Nanobody mutations against Methyltransferase-like protein 21D from Mortierellaceae, one design at a time

Target, Methyltransferase-like protein 21D (possibly one domain of it): MDHIDLSSREYDFNKSSIEPLEIYEDPSGLFSTSSTSKRTLNILELGSGTGLVGLAIARMLSAAGVIARIVLTDKANVLPLLQRNMEKNHARGVELEARVLDWEAVSGIKAKATEKASNDSEEAKTSSIEAVSATGTESTAATQPVTTIAAPSTDDLVSTEWDLVILSDCIWFPALYAPLTGTLTRLLKPGSTSQLIVAFEKRNFSEEMEFFAALGKSFTFRDVKPEEQDPNYQSDDIFLFLCQRRP
Binder, the starting nanobody: QVQLVESGGGLAKPGGSLRLSCVATGTIDRINYAGWYRQAPGKDRELVAEIFSSGSTKYADSVKGRFTISRDDAKNAVYLQMSDLKSEDTAVYYCNIFALVREGGYTSPSEYWGQGTRVTVSS

The two are predicted to dock like this:
């Protein structure tokens, strides 16, 4: 029974009227499509969820004639939904891939302990490396060895030179700020021209400023100006920052 | 360092008007968000009005049609024009700003709160 898993919704953009307002425009030419370039853009999305944002970007790039590879990532328990949505939403000229990427595993940093009552089930899955390796739940049906199930390797993702990394609506959970920041510094290396987009909904600026203070040790920021966004589809509560790794 | 300078509070009669000002000093690239909040004695702080970098505005139901928030980006200022004041508008008003700030060679998003300015509406 998956009724508590809000990530189980499926999207079919051919039948949906929902459009992500912030990704409709290319602010300040971050991933400009001013030419019919044949160079493949490498794009990584963290915390993809249902894939709404990444798949909408794929459609936009396809319509603009841009050749791209987009890797959508989330926790292992999200991947079946993400994969189904990806398979329903093809984009010509854009290669799509869904992968597991665990922020604690990539960063080597554990999430902070959280309140027991309200968040244990979801945050336990955020610490999934330990949960996956530890759950031998019954007598004979689950005979997997306790410690032999390795987390999927992400070495190829960390070694890739990304043109763009996207983080959308992923900073509402302070316990994950350190693993997330550590993951970003591994993905975007000093001296690289890679761009990071951070989009978030305003919820609690005091907590969100803690994330930006931590990220700012390694990244510089520029906001996305209102004139760079479609005024008919903007959400006033969504903030966009363009970030670049410091030298 | 960025500082918020609030002004324009004070005493008003019912039906009167006041204009609150909030000016951010220091090295600000751009104000991404500004809001006016208020806190009446014994109550929680509540949002009154907010204005975004797009110029879009939102208002609490209790002040719609009576209060107007505006901004002047050249002065890094945010204003709250309060008209048709009522006794229930009596509170300490706080300016809240979320902005990109340049300090020590770095640019970063930062949040600032004013110290508060009292508005008292009484006959």

Every structure and binding effect described here is a computed prediction, and none has been measured. Residues are numbered sequentially along each chain, not by an antibody scheme.

The first design combines Tyr106Arg, Pro109Ala and Ser110Phe, all in CDR3. Together in the binder, when compared with the reference (here the starting nanobody), they are predicted to produce plainly looser binding. In the reference, Tyr106 packs against the target's Arg246, Pro109 sits among Met209, Phe212, Phe221 and Phe241, and Ser110 only grazes Met209. The new contacts can't be read because the model doesn't settle on a position for the variant. One likely factor is that alanine is smaller than proline and fills less of that greasy patch, but the three changes can't be separated.

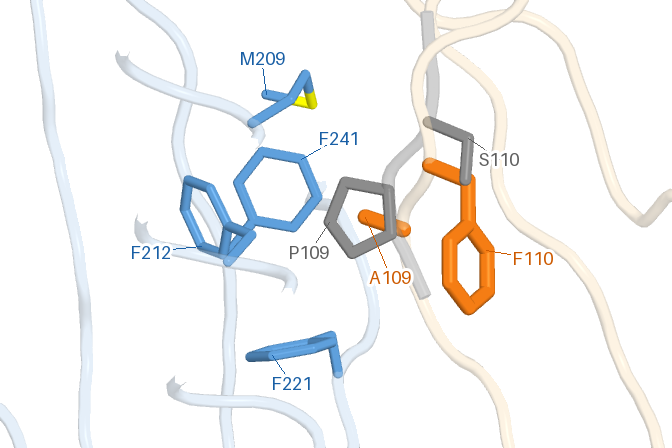
Close-up of Pro109Ala and Ser110Phe, with the old side chains in gray, the new ones in orange and the target's Met209, Phe212, Phe221 and Phe241 in blue. Dashes in these pictures mark polar contacts in a single prediction; the description keeps to bonds found in a majority of the models.

Next, from the same reference, come Phe52Arg in CDR2 with Pro109Leu and Glu111Val in CDR3. Modelled in complex with the target, this variant is seemingly a weaker binder, by a clear margin. Phe52 had been resting on the target's Asp236 and Phe239, Pro109 on its hydrophobic patch, and Glu111 on Phe205. An arginine near Asp236 looks fine on charge, so charge doesn't explain the result, and with no reliable placement for the variant the contacts don't either.

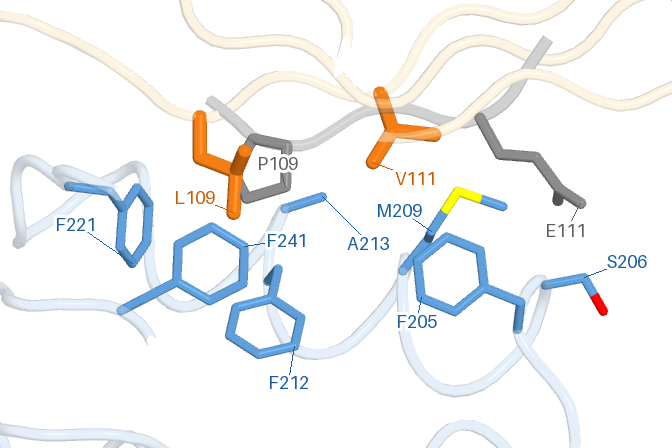
Close-up of Pro109Leu and Glu111Val, with target residues Phe205, Ser206, Met209, Phe212, Ala213, Phe221 and Phe241.

The third design carries Arg30Asp in CDR1 and Asn96Met in CDR3. The predicted affinity shows a plain decline from the reference. Arg30 makes a salt bridge with the target's Asp223, hydrogen-bonds to the backbone of Val224 and packs on Lys225, while Asn96 merely brushes Phe205. The variant's own contacts are uncertain, but Arg30Asp puts a negative charge where the target already has one, and repulsion is a reasonable suspect.

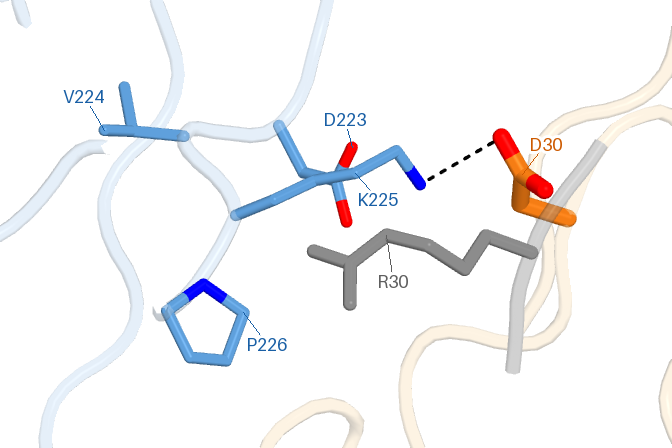
Close-up of Arg30Asp, with target residues Asp223, Val224, Lys225 and Pro226.

Now Tyr106Lys and Ser110His, both in CDR3. In simulations of the complex with the target, this variant is predicted to bind about as favorably as the reference, so the reference stays put. Lys106 still packs on the target's Arg246, even though the two carry like charges, and His110 touches Met209 as lightly as the serine did. Presumably these two spots contribute little in this context, so changing them costs little.

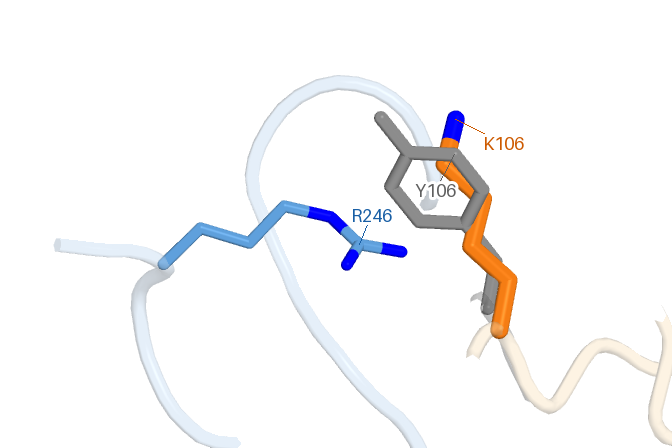
Close-up of Tyr106Lys, with target residue Arg246.

Phe98Trp in CDR3 is a single mutation, so its effect is isolated. In the binder, when compared with the reference, it is predicted to produce plainly looser binding. Phe98 is surrounded by the target's Phe200, Phe205, Met209, Phe239 and Phe241. Tryptophan is also aromatic and hydrophobic, so the likely problem is its larger size in a crowded place, though the model gives no dependable position for it.

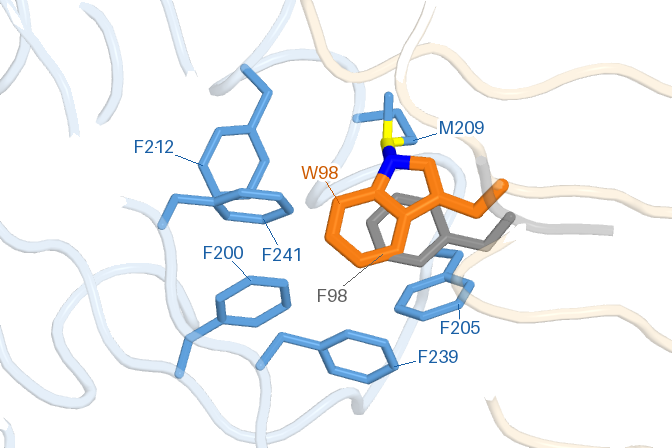
Close-up of Phe98Trp, with target residues Phe200, Phe205, Met209, Phe212, Phe239 and Phe241.

The next design pairs Leu100Lys with Glu111Met in CDR3. Modelled in complex with the target, it is seemingly a weaker binder, again clearly so. Leu100 packs on the target's Arg222, Asp223 and Phe241, and Glu111 on Phe205. What replaces those contacts is unclear. A charged lysine is probably a poor partner for Phe241 and for nearby Arg222, but Glu111Met came along too, so the blame can't be assigned.

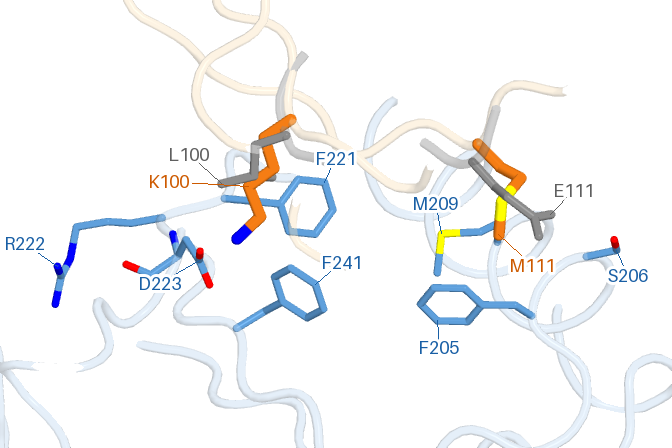
Close-up of Leu100Lys and Glu111Met, with target residues Phe205, Ser206, Met209, Phe221, Arg222, Asp223 and Phe241.

Phe98Ile, Tyr106Phe and Pro109Tyr follow, all in CDR3. The predicted affinity is a plain decline from the reference. Phe98 and Pro109 both face the target's hydrophobic cluster, and Tyr106 lies against Arg246. The variant isn't placed with confidence. Isoleucine is hydrophobic but lacks the aromatic ring that Phe98 offers the surrounding phenylalanines, which may matter, but this triple doesn't test it alone.

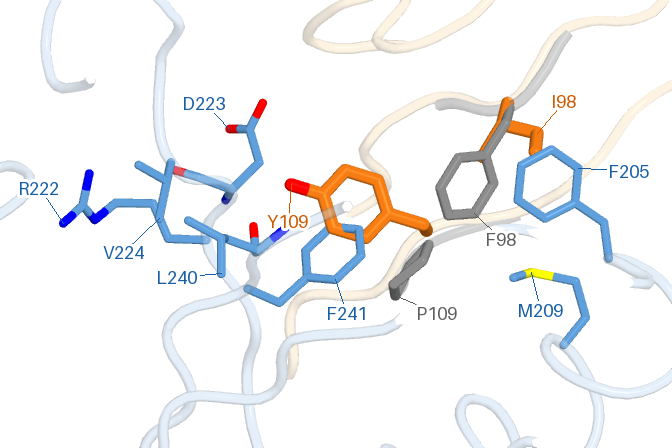
Close-up of Phe98Ile and Pro109Tyr, the variant laid onto the earlier design's pose, with target residues Phe205, Met209, Arg222, Asp223, Val224, Leu240 and Phe241.

Then Tyr33Ser in CDR1 with Tyr106Phe in CDR3. In simulations of the complex with the target, the variant is predicted to bind less favorably than the reference, and plainly so. Tyr33 packs on the target's Lys202, Phe205 and Phe239. The replacement contacts are undetermined, but serine is small and polar and probably can't cover those two phenylalanines. Tyr106Phe may have contributed as well.

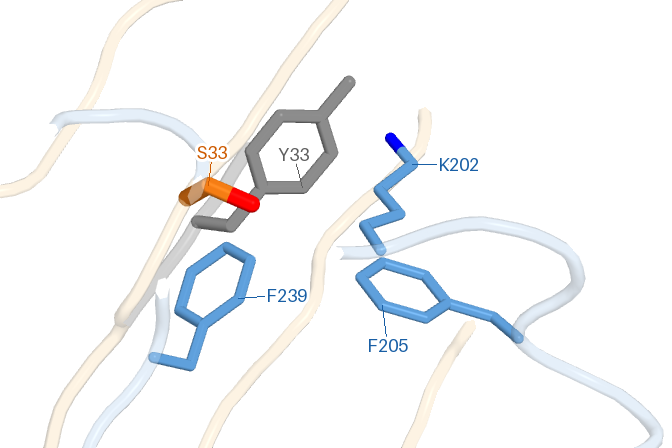
Close-up of Tyr33Ser, with target residues Lys202, Phe205 and Phe239.

Arg30Ser, alone in CDR1, goes back to the position that held aspartate earlier. In the binder, when compared with the reference, it is predicted to produce clearly tighter binding, so it becomes the new reference. The salt bridge to the target's Asp223 is gone, along with the contacts to Val224 and Lys225, and a Ser30 hydrogen bond to Asp223 remains. Elsewhere, Tyr106 now also packs on Pro247, while Thr107 packs on Phe221 and hydrogen-bonds to Thr220 through its backbone. Those CDR3 gains may outweigh the lost salt bridge, though the contacts alone don't prove it.

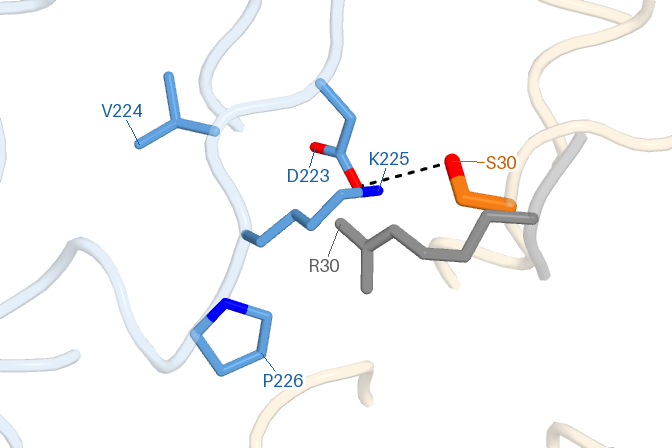
Close-up of Arg30Ser, with target residues Asp223, Val224, Lys225 and Pro226.

Building on Ser30, the next design has Phe52Tyr and Ser56Arg in CDR2 plus Phe98Ile in CDR3. Modelled in complex with the target, it is seemingly a much weaker binder. Phe52 packs on the target's Asp236 and Phe239, Ser56 hydrogen-bonds to Asp236, and Phe98 keeps its ring of hydrophobic neighbors. The variant's pose is unreliable. Losing the aromatic side chain at 98 is again a plausible cause, but not an isolated one.

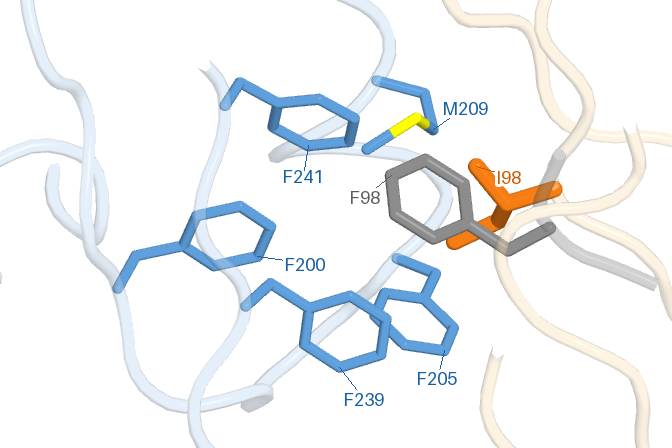
Close-up of Phe98Ile, with target residues Phe200, Phe205, Met209, Phe239 and Phe241.

Phe98Asp, Tyr106Val and Pro109Ser are tried together in CDR3. The predicted affinity is a plain decline from the reference. Here the model places the binder differently: Asp98 ends up against the target's Ile67, Val106 against Thr36 and Ser109 against Lys38, all away from the original site. A charged aspartate is badly suited to a cluster of phenylalanines, which may be why the old placement isn't kept.

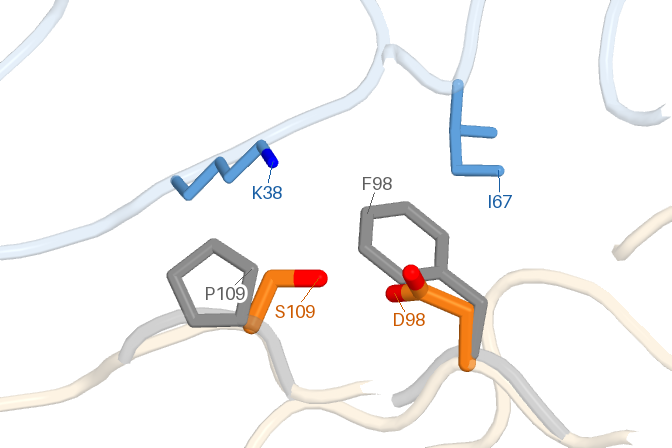
Close-up of Phe98Asp and Pro109Ser, the old binder laid onto the new pose, with target residues Lys38 and Ile67.

Another CDR3 triple: Asn96Asp, Leu100His and Pro109Leu. In simulations of the complex with the target, it is predicted to bind far less favorably than the reference. Leu100 had packed on the target's Arg222, Asp223 and Phe241, and Pro109 on Phe212, Phe221 and Phe241, with Asn96 just grazing Phe205. No trustworthy new contacts are available. The more polar histidine probably suits Phe241 less well than leucine, but any of the three could be responsible.

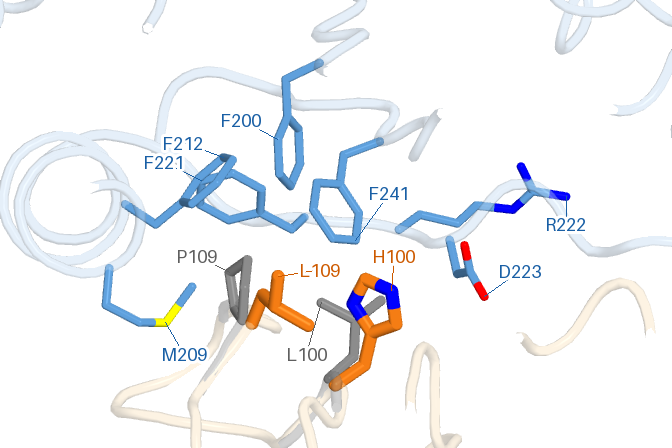
Close-up of Leu100His and Pro109Leu, the variant laid onto the earlier design's pose, with target residues Phe200, Met209, Phe212, Phe221, Arg222, Asp223 and Phe241.

In CDR1, Ser30Asp is combined with Tyr33Val. In the binder, when compared with the reference, the pair is predicted to produce much looser binding. Ser30 hydrogen-bonds to the target's Asp223, and Tyr33 covers Lys202, Phe205 and Phe239. The new arrangement is unresolved, but aspartate at 30 again sets like charges near each other, a likely penalty. Valine's smaller side chain may add to it.

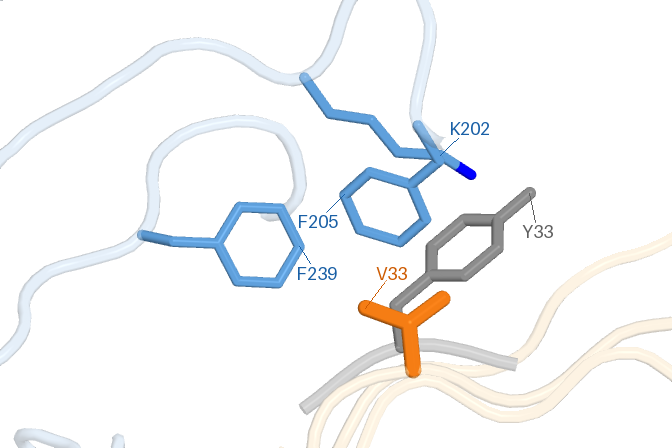
Close-up of Tyr33Val, with target residues Lys202, Phe205 and Phe239.

Thr107Ala and Glu111Leu, both in CDR3, come next. Modelled in complex with the target, this variant is seemingly a much stronger binder, and it becomes the reference. Ala107 keeps the backbone hydrogen bonds to the target's Thr220 and Phe221, losing only the side-chain packing on Phe221. At 111, glutamate packed on Met209, whereas leucine packs on both Phe205 and Met209. Trading a charge for a hydrophobic side chain there probably helps, although the pair was never split.

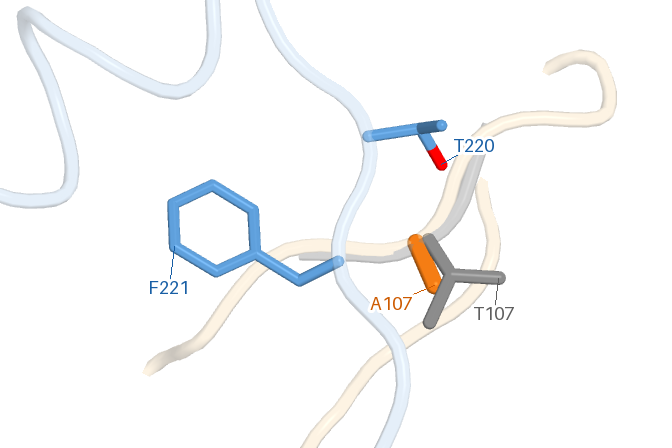
Close-up of Thr107Ala, with target residues Thr220 and Phe221.

On that background, Asn32Leu and Tyr33Leu in CDR1 join Ser108Thr in CDR3. The predicted affinity is a clear improvement over the reference, and the triple is carried forward. Leu32 gives up a hydrogen bond to the target's Asp223 but packs on it, Phe239 and Phe241. Leu33 keeps Phe205 and Phe239 and drops Lys202. Thr108 makes only light contact with Phe212, Gly216 and Phe221, and Phe52 loses Phe239. Two leucines facing phenylalanines may explain the gain, but the contact changes are mixed.

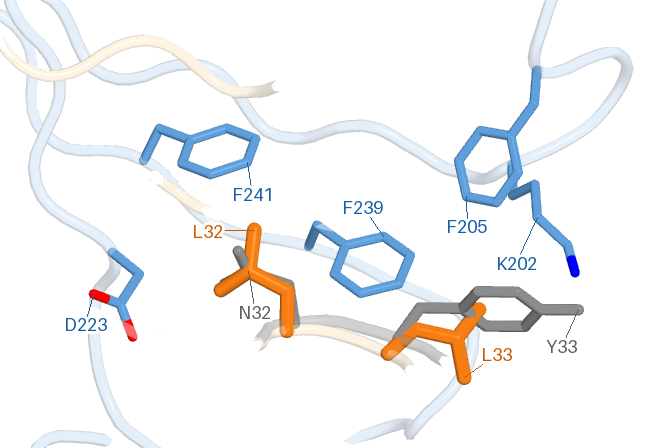
Close-up of Asn32Leu and Tyr33Leu, with target residues Lys202, Phe205, Asp223, Phe239 and Phe241.

Lys58Arg in CDR2 is a single, conservative mutation. In simulations of the complex with the target, it is predicted to bind about as favorably as the reference, which therefore stays. Either side chain forms a salt bridge with the target's Asp237, so keeping the positive charge seems to be enough.

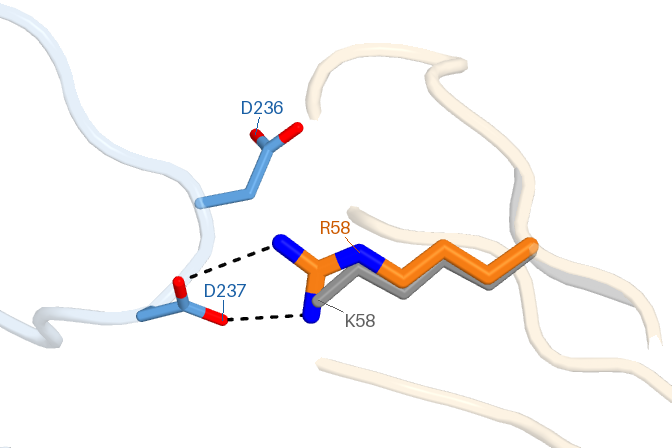
Close-up of Lys58Arg, with target residues Asp236 and Asp237.

Leu32Ile in CDR1 swaps one hydrophobic residue for its isomer. In the binder, when compared with the reference, it is predicted to produce plainly looser binding. Ile32 still packs on the target's Asp223, Phe239 and Phe241, but the nearby Ser30 loses its hydrogen bond to Asp223. Size and polarity are matched, so the different branching is the likely culprit.

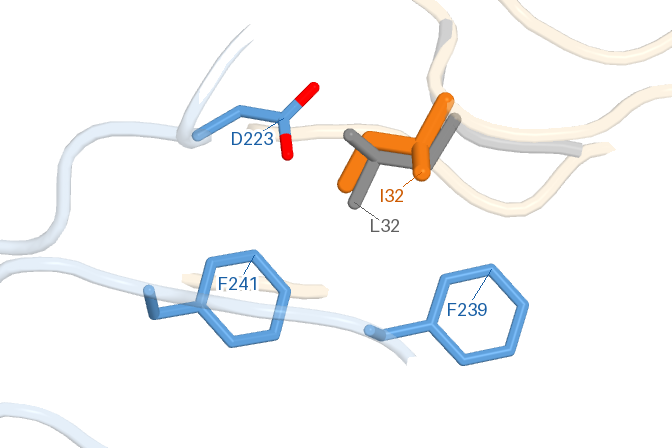
Close-up of Leu32Ile, with target residues Asp223, Phe239 and Phe241.

The overall best is therefore the reference carrying Arg30Ser, Asn32Leu, Tyr33Leu, Thr107Ala, Ser108Thr and Glu111Leu, predicted to bind far better than the starting nanobody: QVQLVESGGGLAKPGGSLRLSCVATGTIDSILLAGWYRQAPGKDRELVAEIFSSGSTKYADSVKGRFTISRDDAKNAVYLQMSDLKSEDTAVYYCNIFALVREGGYATPSLYWGQGTRVTVSS

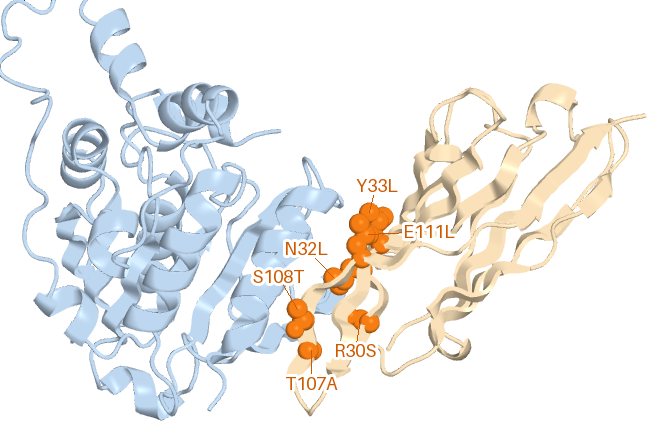
The whole final complex, with the target in pale blue, the binder in pale orange and the side chains that differ from the start as orange spheres.

So what does this target want from a binder? The predictions favor a hydrophobic center with polar and charged contacts around it. Phe98 is the clearest anchor: tryptophan alone weakens predicted binding, and isoleucine and aspartate appear only in weaker combinations. Around it, keep Leu100 and Pro109, since every design replacing either one is predicted to do worse, though never as a single change. Leucine is favored at 32, where isoleucine is worse by itself. Leucine at 33 and 111 also belongs to improved designs, but those gains are shared with other mutations.

At the edge, use a small polar serine at 30 to meet the target's Asp223. Avoid aspartate there, with the caveat that it was always tested alongside another change. Keep a positive charge at 58 for Asp237, and keep Ser54 and Ser56, which hydrogen-bond to Asp236. Glu50 forms a salt bridge with Lys202 in the final model, so it is worth keeping too. Position 107 contacts the target through its backbone, so alanine can serve. Position 106 seems more forgiving, as lysine was tolerated there together with Ser110His. Above all, the predictions advise against putting charge into the phenylalanine cluster, or assuming that any hydrophobic side chain will fit it.